A minibinder for a bacterial IS200/IS605 family transposase

This site on a bacterial IS200/IS605 family transposase presents several kinds of chemistry at once. A strand edge offers backbone hydrogen bonds, the sheet and nearby helices expose nonpolar side chains, and the surrounding loops carry lysines and arginines. A 66-residue minibinder has to cover the greasy surfaces without leaving polar groups buried and unpaired.

The target sequence is: MKLEYDTNFHSVFLLQYHLIFVVKYRRKVIDDEICARLKEIFEYIAKAPRYALKIIEFNHDIDHLHILFKAEPKSDLVAFINAYKSASSRLIKKEFPNIRKYLWKSYFWSKSYFLATTGGITLEVLKKYVEYQGIEDNRPKKKYNTKKKRLENANN

The starting binder is: QTPEELLAAIMEDFLRQVSDNDHQINVIVDANMNATYQTGDDDYDDDDDDYDDDDEEVKEIIKALQ

Modelled complex:
Amino acid sequence: MKLEYDTNFHSVFLLQYHLIFVVKYRRKVIDDEICARLKEIFEYIAKAPRYALKIIEFNHDIDHLHILFKAEPKSDLVAFINAYKSASSRLIKKEFPNIRKYLWKSYFWSKSYFLATTGGITLEVLKKYVEYQGIEDNRPKKKYNTKKKRLENANN
Amino acid sequence: QTPEELLAAIMEDFLRQVSDNDHQINVIVDANMNATYQTGDDDYDDDDDDYDDDDEEVKEIIKALQ
């Protein structure tokens, strides 16, 4: 809901992001209770002025999070990602110690992440992918490529 | 292909590549739908913890949330 709209352009921004974090080697450890805690940790860190993030959606599958959030132009997203992964990994492993036996060498997160700005135009598609991933086969995949590439449609 | 279809394809590709391998893949998609894949070895130097405990901000966050 948008109750207030500043017309001087500094308050009109559509900085919405889709962020995906994946458990190391896609170990199947994220249940609803852990997801709720992961969301609490996210919200706490996000409120800090240097980050200034607000959750729109916070969803999980057993081996990854899919988070939609709003940011501001000043938001330091890379620093946020690093702080969140570090704090959440340590808190979750301490508070839910039974998951450690399922983790590879007690690492919670993969270092990989997906971060996309959508400007709002891709929310419907990503919501479909979030729901689809929750139903589809989530067994580990073999690695294919480790290179920079452009979007297929921008093949010019 | 629409921007929505392209973004969904990139997201699916990311999840496929991040499976049980030791590659770090960061995918960053900007507002112009340009995807940058930042790759590297997912090299964990320490067997005990996946993050350094010297970060004071992280220590304060953990203290506040315990």
């Amino acid at each position: 809901m948008k109750l207030e709209y500043d017309t001087n352009f500094h308050s009109v921004f559509l900085l919405q992001y889709h962020l995906i974090f994946v458990v190391k080697y896609r170990r199947k450890v994220i249940d609803d209770e852990i997801c709720a805690r992961l969301k609490e940790i996210f919200e706490y860190i996000a409120k800090a002025p240097r980050y200034a993030l607000k959750i729109i959606e916070f969803n999980h599958d057993i081996d990854h999070l899919h988070i939609l959030f709003k940011a501001e132009p000043k938001s330091d997203l890379v620093a946020f990602i690093n702080a969140y992964k570090s704090a959440s990994s340590r808190l979750i492993k301490k508070e839910f110690p039974n998951i450690r036996k399922y983790l590879w060498k007690s690492y919670f997160w993969s270092k990989s992440y997906f971060l996309a700005t959508t400007g709002g135009i891709t929310l419907e598609v990503l919501k479909k992918y979030v729901e689809y991933q929750g139903i589809e086969d989530n067994r580990p995949k073999k690695k294919y490529n480790t290179k920079k590439k452009r979007l297929e449609n921008a093949n010019n | 292909q629409t921007p929505e279809e392209l973004l969904a394809a990139i997201m699916e590709d990311f999840l496929r590549q991040v499976s049980d391998n030791d590659h770090q893949i960061n995918v960053i998609v900007d507002a112009n739908m340009n995807a940058t894949y930042q790759t590297g070895d997912d090299d964990y130097d320490d067997d005990d913890d996946d993050y350094d405990d010297d970060d004071e901000e992280v220590k304060e966050i953990i203290k506040a949330l315990q």

All structures and binding outcomes here are predicted, and none has been measured.

In the starting model, the binder's first helix lies across the target's sheet, and its first strand pairs with target Y113, L115 and T117. An acidic loop runs past target lysines, and a second helix rests against the target's helices. Mutations always refer to the binder, and each step is compared with the parent sequence, the best design up to that point.

The first step is D13N/D20P/N34D. Only D20, in a loop, has a steady partner, target Y25. Taken as a set, the mutations appear to disfavor predicted binding. P20 only grazes target Y25, the binder shifts, and its acidic loop loses packing against target K111. Proline may restrict the turn into the first strand.

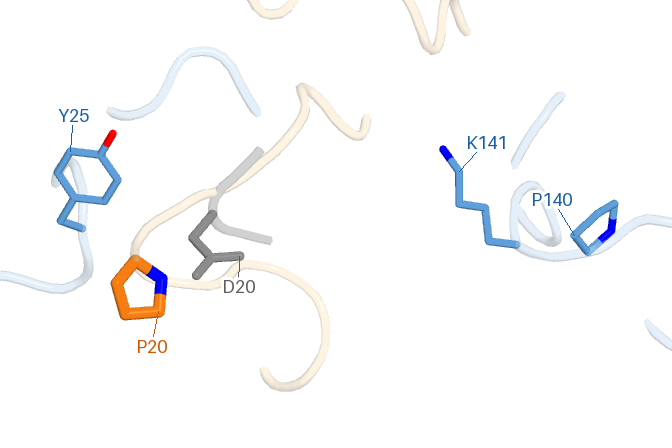
D20P near target Y25, P140 and K141, with the old side chain gray, the new one orange and target residues blue. Each close-up shows one of several predicted models, with close polar atoms joined by dashes; the text counts only contacts that most of the models share.

Next comes L7F/V27F/L65R. L7 and V27 both touch target F114, while L65 lies among target I41, Y44 and L91. The combination seems to hurt modelled binding badly, and the binder can no longer be placed reliably. Two new rings may crowd target F114, and arginine would bring charge into a nonpolar patch.

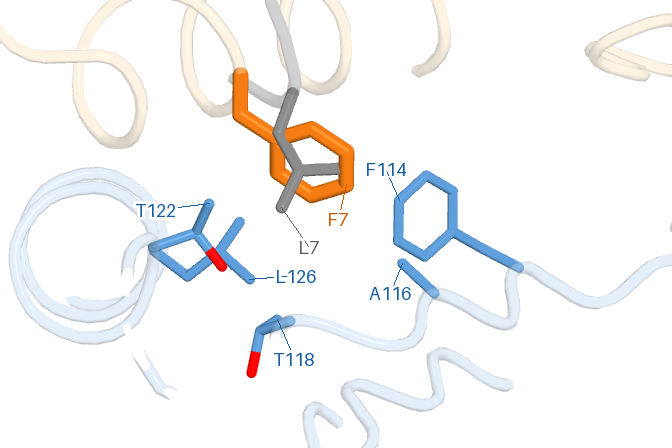
L7F laid onto the parent's pose, near target F114, A116 and L126.

F14Y/D22I/V29W alters a helix ring lying on target I20, V22 and F114, a peripheral loop residue, and a strand valine against target F114 and A116. In silico, this looks like a severe downgrade. No dependable pose emerges, so it is only an inference that the added hydroxyl or the bulky indole fits poorly.

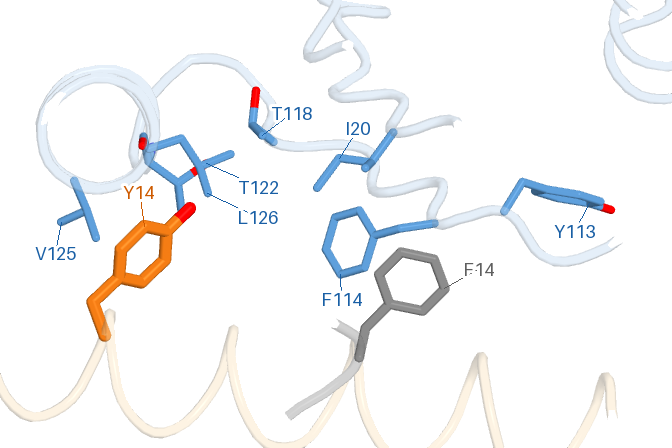
F14Y laid onto the parent's pose, near target I20, Y113 and F114.

In H23Y/V29N/D42E, H23 starts out brushing target S112, V29 pairs with target L115 and T117, and D42 forms a salt bridge with target K24. For this variant, predicted binding deteriorates. The binder shifts, N29 bonds to the backbone of target T117 but loses valine's strand pairing, and E42 has no steady partner. Either loss could contribute.

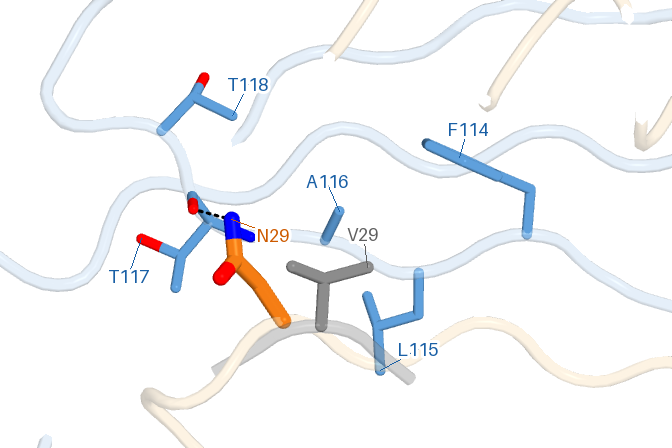
V29N beside target F114, L115, A116 and T117.

I25V/D48A/L65F changes a strand residue whose backbone bonds to target S112, a loop aspartate near target S106, and the leucine on target I41, Y44 and L91. Binding afterward is predicted to be about the same, so the starting design remains the parent. V25 keeps its bond, and the A48 backbone reaches target Y107. F65 covers leucine's patch plus target R37 and E40, but loses a backbone bond to that arginine. The patch apparently has room for a larger hydrophobe.

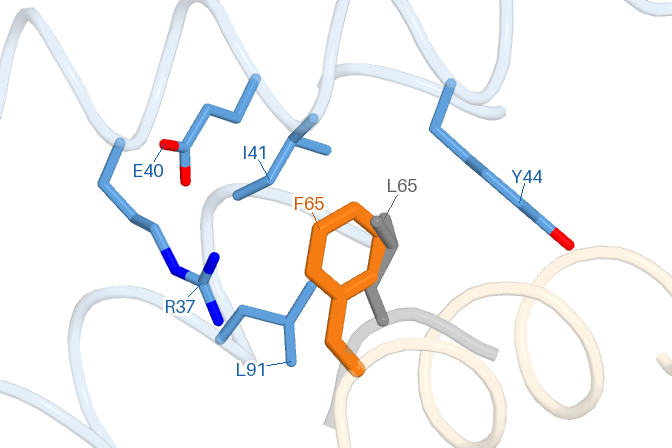
L65F among target R37, E40, I41, Y44 and L91.

With V18A/D20I/M33V, the contacts in play are V18 on target V22 and S112, and D20 on target Y25; M33 has no regular partner. Together, the mutations appear to disfavor computed binding. In a shifted pose, A18 retains only target V22 and I20 leaves target Y25, suggesting poorer coverage around the end of the first helix.

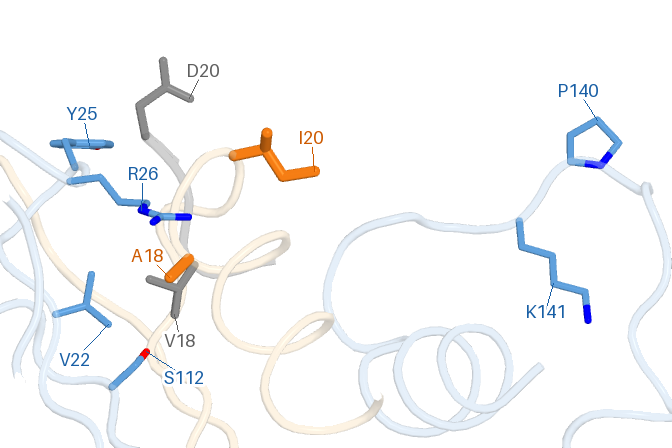
V18A and D20I near target V22, Y25, R26 and S112.

Q17L/H23K/N26H replaces two marginal residues along with N26, which lies against target Y113 and bonds to its backbone. This seems to hurt predicted binding. H26 still touches that tyrosine but bonds to the backbone of target K111 instead, and the binder moves. Redirecting this bond may unsettle the strand.

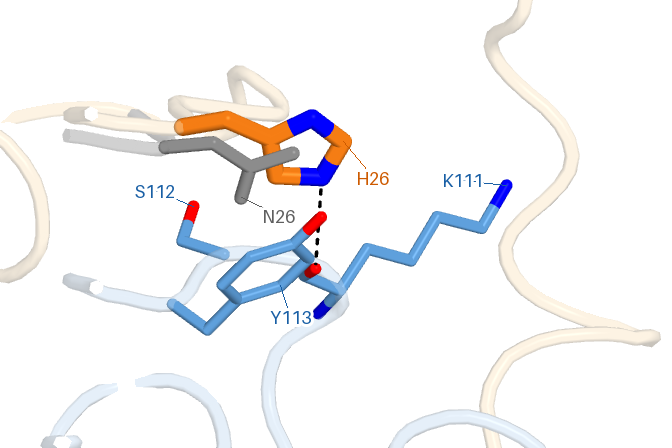
N26H beside target K111, S112 and Y113.

N26D/I61V/L65H changes the same asparagine and two second-helix residues, I61 on target Y44, I45 and A87, and L65 beside it. Computationally, it looks like a major downgrade, with no trustworthy pose. Aspartate lacks the amide's hydrogen-bond donor, valine offers less nonpolar surface, and histidine is more polar than leucine. Any of these could matter.

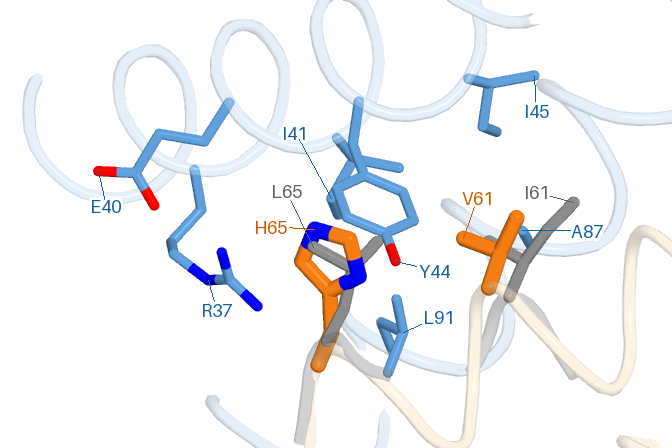
L65H and I61V among target I41, Y44, I45, A87 and L91.

In P3R/L15F/I25V, P3 initially grazes target I121, L15 touches target H64 and bonds through its backbone to target R26, and I25 bonds to target S112. For this variant, predicted binding improves, and it becomes the parent sequence. F15 spreads across target I20, V22, R26 and H64. R3 bonds to the backbone of target T118, V25 adds pairing with target Y113, and binder S19 reaches target R26. The ring plausibly fills space that leucine left open, though the credit cannot be divided.

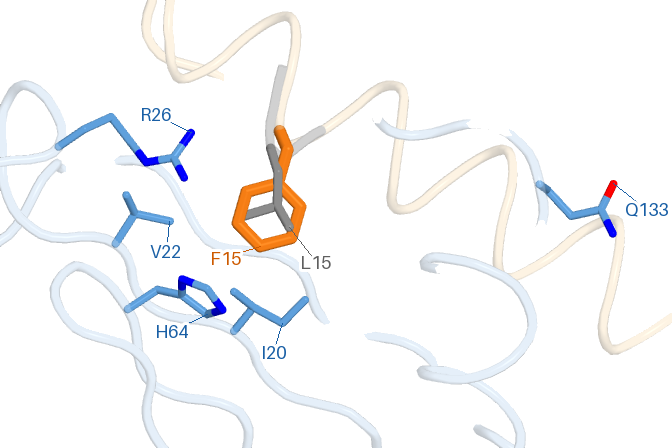
L15F among target I20, V22, R26 and H64.

F14S/N26A/A64M replaces the ring on target I20, V22 and F114, the amide bonded to target Y113, and a second-helix alanine against target Y44. Binding afterward is predicted to be far weaker, and the model cannot settle on a placement. Serine presumably leaves a broad nonpolar patch uncovered, although the other mutations may share the blame.

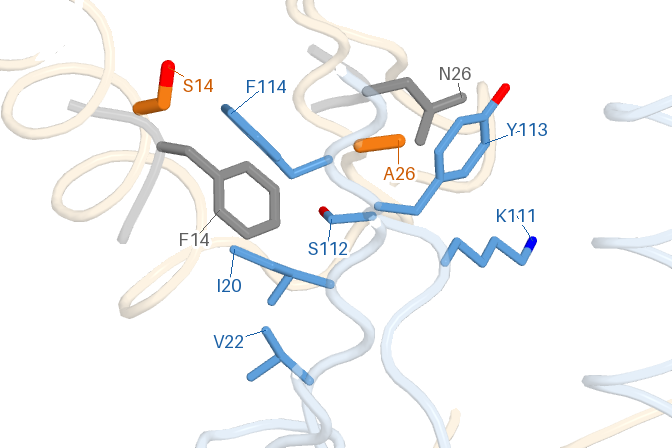
F14S and N26A laid onto the parent's pose, near target I20, V22, Y113 and F114.

F15L/N21T/D48Y alters the ring on target I20, V22, R26 and H64, and two loop residues with only glancing contacts, N21 near target Y25 and D48 near target K93, K105 and Y107. As a group, these appear to disfavor modelled binding. L15 returns to its earlier contacts, while Y48 bonds to target R100 and touches target S106. Lost coverage of target I20 and V22 is a reasonable explanation.

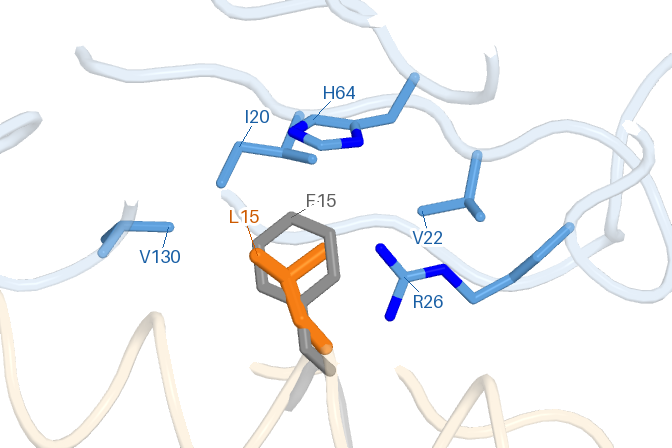
F15L among target I20, V22, R26 and H64.

In E5K/A31V/D42N, E5 begins against target Y129, A31 skims target L14 and T117, and D42 pairs with target K24. The set seems not to matter for predicted binding and is not kept. K5 still rests on target Y129 despite the reversed charge, while N42 gives up the salt bridge, which suggests that this ion pair is dispensable here.

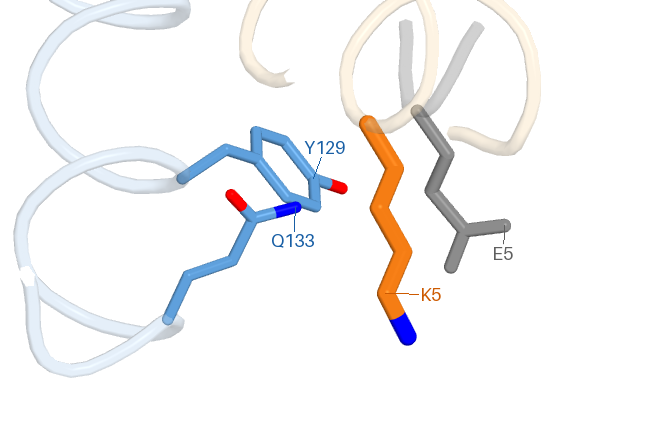
E5K beside target Y129 and Q133.

N21L/N26M/Y44Q changes a residue brushing target Y25, the amide at target Y113, and a loop tyrosine lying on target Y107. In silico, it looks like a steep downgrade. The binder rearranges so that L21 meets target F114, M26 ends up near target R26, and Q44 has no lasting partner. Removing polar and aromatic contacts while adding hydrophobes may encourage a different, poorer fit.

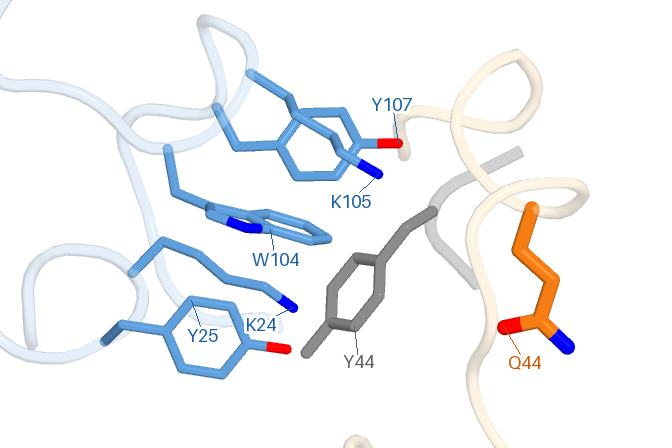
Y44Q near target K24, W104, K105 and Y107.

For S19D/D41P/D48Y, the parent has S19 hydrogen-bonded to target R26, D41 without a steady contact, and D48 grazing target K93, K105 and Y107. Predicted binding improves, and this becomes the parent sequence. D19 makes a salt bridge with target R26, the Y48 backbone bonds to target Y107, and P41 remains unpartnered. A carboxylate suits the arginine and is a plausible source of the gain, but no variant isolates it.

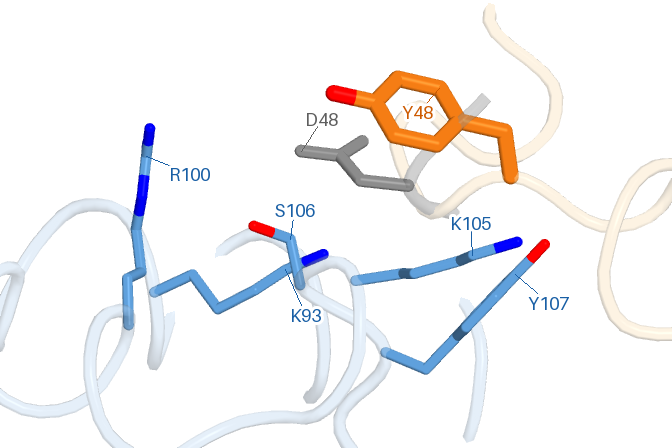
D48Y near target K93, R100, K105, S106 and Y107.

F14V/V25S/Y44K involves the ring on the target's sheet, the valine bonded to target S112 and Y113, and the tyrosine now against target W104 and Y107. Computed binding after these mutations is much weaker, with no reliable pose. Every variant replacing F14 has fared this badly, which is consistent with a need for phenylalanine, though each carries other changes.

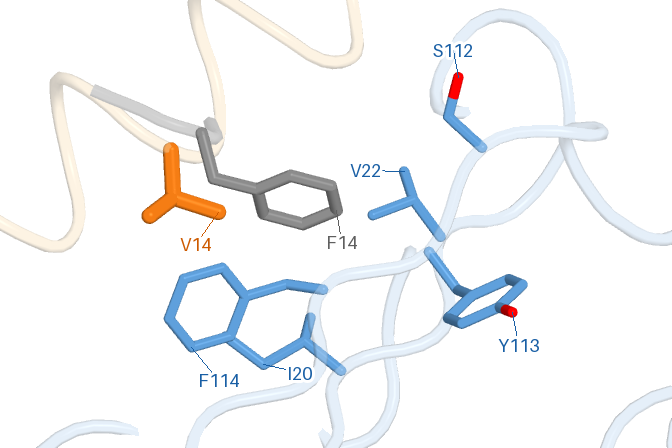
F14V among target I20, V22, S112, Y113 and F114.

N26Q/D45A/D52A lengthens the amide at target Y113 and removes two loop charges, one brushing target K105 and Y107, the other target S86 and R90. Taken together, they appear binding-neutral in the model, and the parent stays. Q26 still touches target Y113 but drops the hydrogen bond. In the shifted pose, binder D46 and D47 form salt bridges with target K111 and K93, which may compensate.

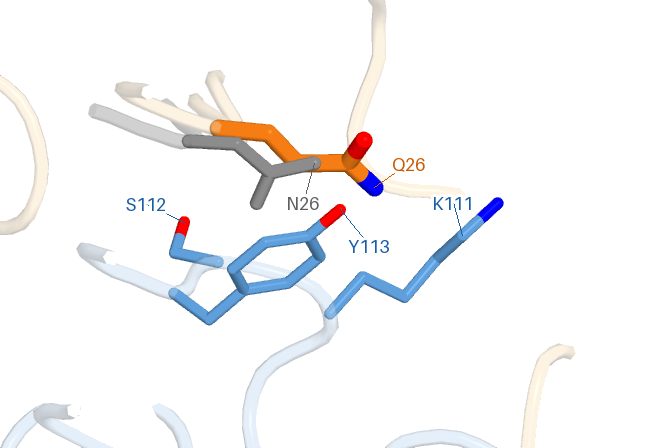
N26Q beside target K111, S112 and Y113.

In F15L/Q24V/N26H, F15 starts on target I20, R26 and H64, Q24 on target K111, and N26 on target Y113. The combination seems to hurt predicted binding greatly. L15 no longer covers target I20, H26 lacks the amide's bond, and the V24 backbone bonds to target S112. The first helix also loses contacts with target I121, L126 and Y129, so the local changes appear to disturb how it sits.

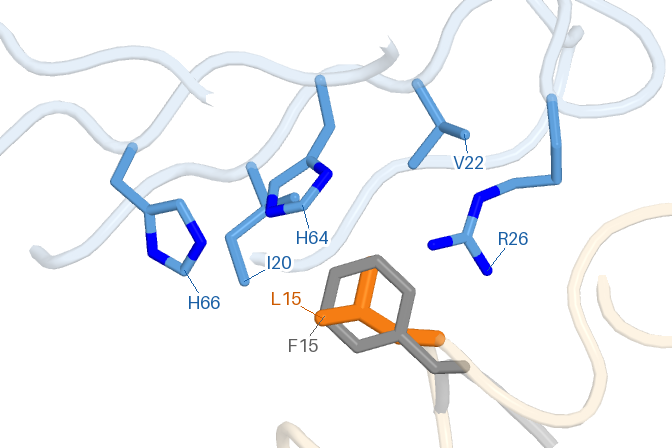
F15L with the parent laid onto the new pose, near target I20, V22, R26, H64 and H66.

E5D/V25F/A64Y alters the glutamate bonded to target Y129, the valine paired with target Y113, and the alanine on target Y44. Computationally, this looks like a downgrade. D5 keeps its hydrogen bond but not its packing, Y64 stays on target Y44, and F25 loses the pairing as the binder shifts. A ring may be too bulky at this strand position.

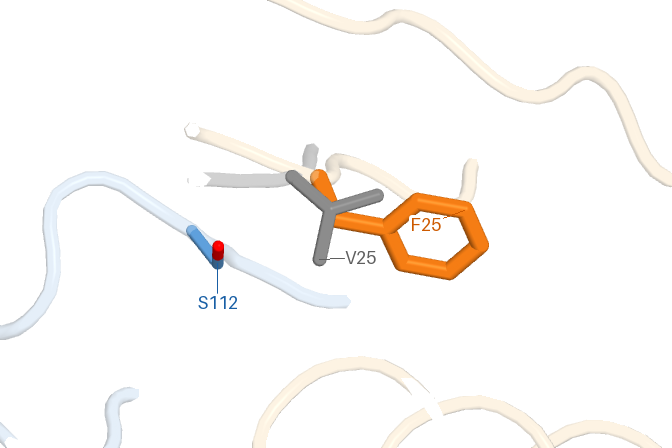
V25F beside target S112.

E5F/F15H/N26W replaces the residues facing target Y129, the target I20 and H64 patch, and target Y113. For this variant, predicted binding deteriorates sharply. F5 finds no steady partner, H15 bonds to target R26 but leaves target I20, and W26 bonds to the backbone of target K111. The first helix again loses target I121 and L126, perhaps because the changes at 15 and 26 unseat it.

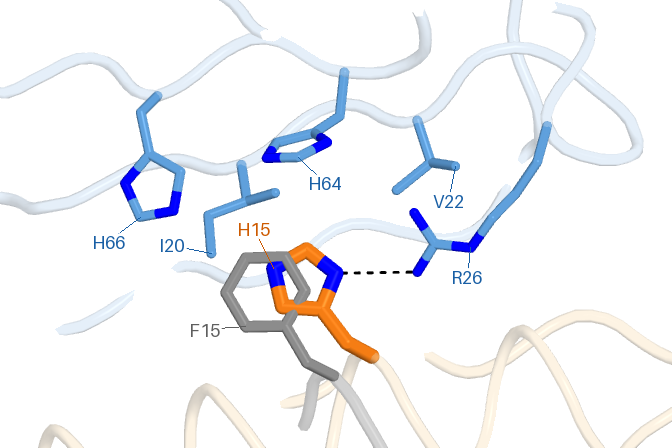
F15H among target I20, V22, R26, H64 and H66.

The best design carries P3R/L15F/S19D/I25V/D41P/D48Y. It is predicted to bind far better than the starting binder, with a confidently modelled interface.

Its sequence is: QTREELLAAIMEDFFRQVDDNDHQVNVIVDANMNATYQTGPDDYDDDYDDYDDDDEEVKEIIKALQ

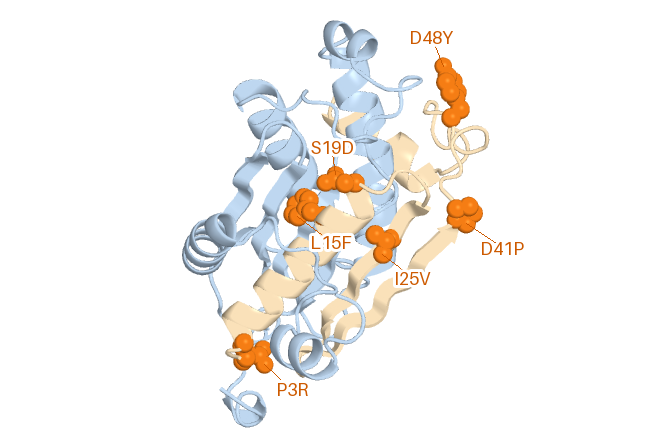
The whole final complex, with the target pale blue, the binder pale orange and side chains that differ from the start as orange spheres.

The predictions favor a first helix with a nonpolar face of L7, M11, F14, F15 and V18, including two phenylalanines over target I20, and an acid at 19 for target R26. The strand does best with beta-branched residues at 25, 27 and 29, whose backbones pair along target Y113 to T117, and an amide at 26. The loop offers a tyrosine at 44 to target W104 and Y107, and acids to target K24, R90, K93 and K111, although individual charges seem replaceable. On the second helix, E57 meets target R50, while V58, I61, I62 and L65 cover the target's helices.

Since the mutations always come in groups, the cautions are inferences. The predictions argue against replacing F14, shrinking F15 or V18, placing rings at strand positions 25, 26, 27 or 29, and putting polar or charged side chains at 65.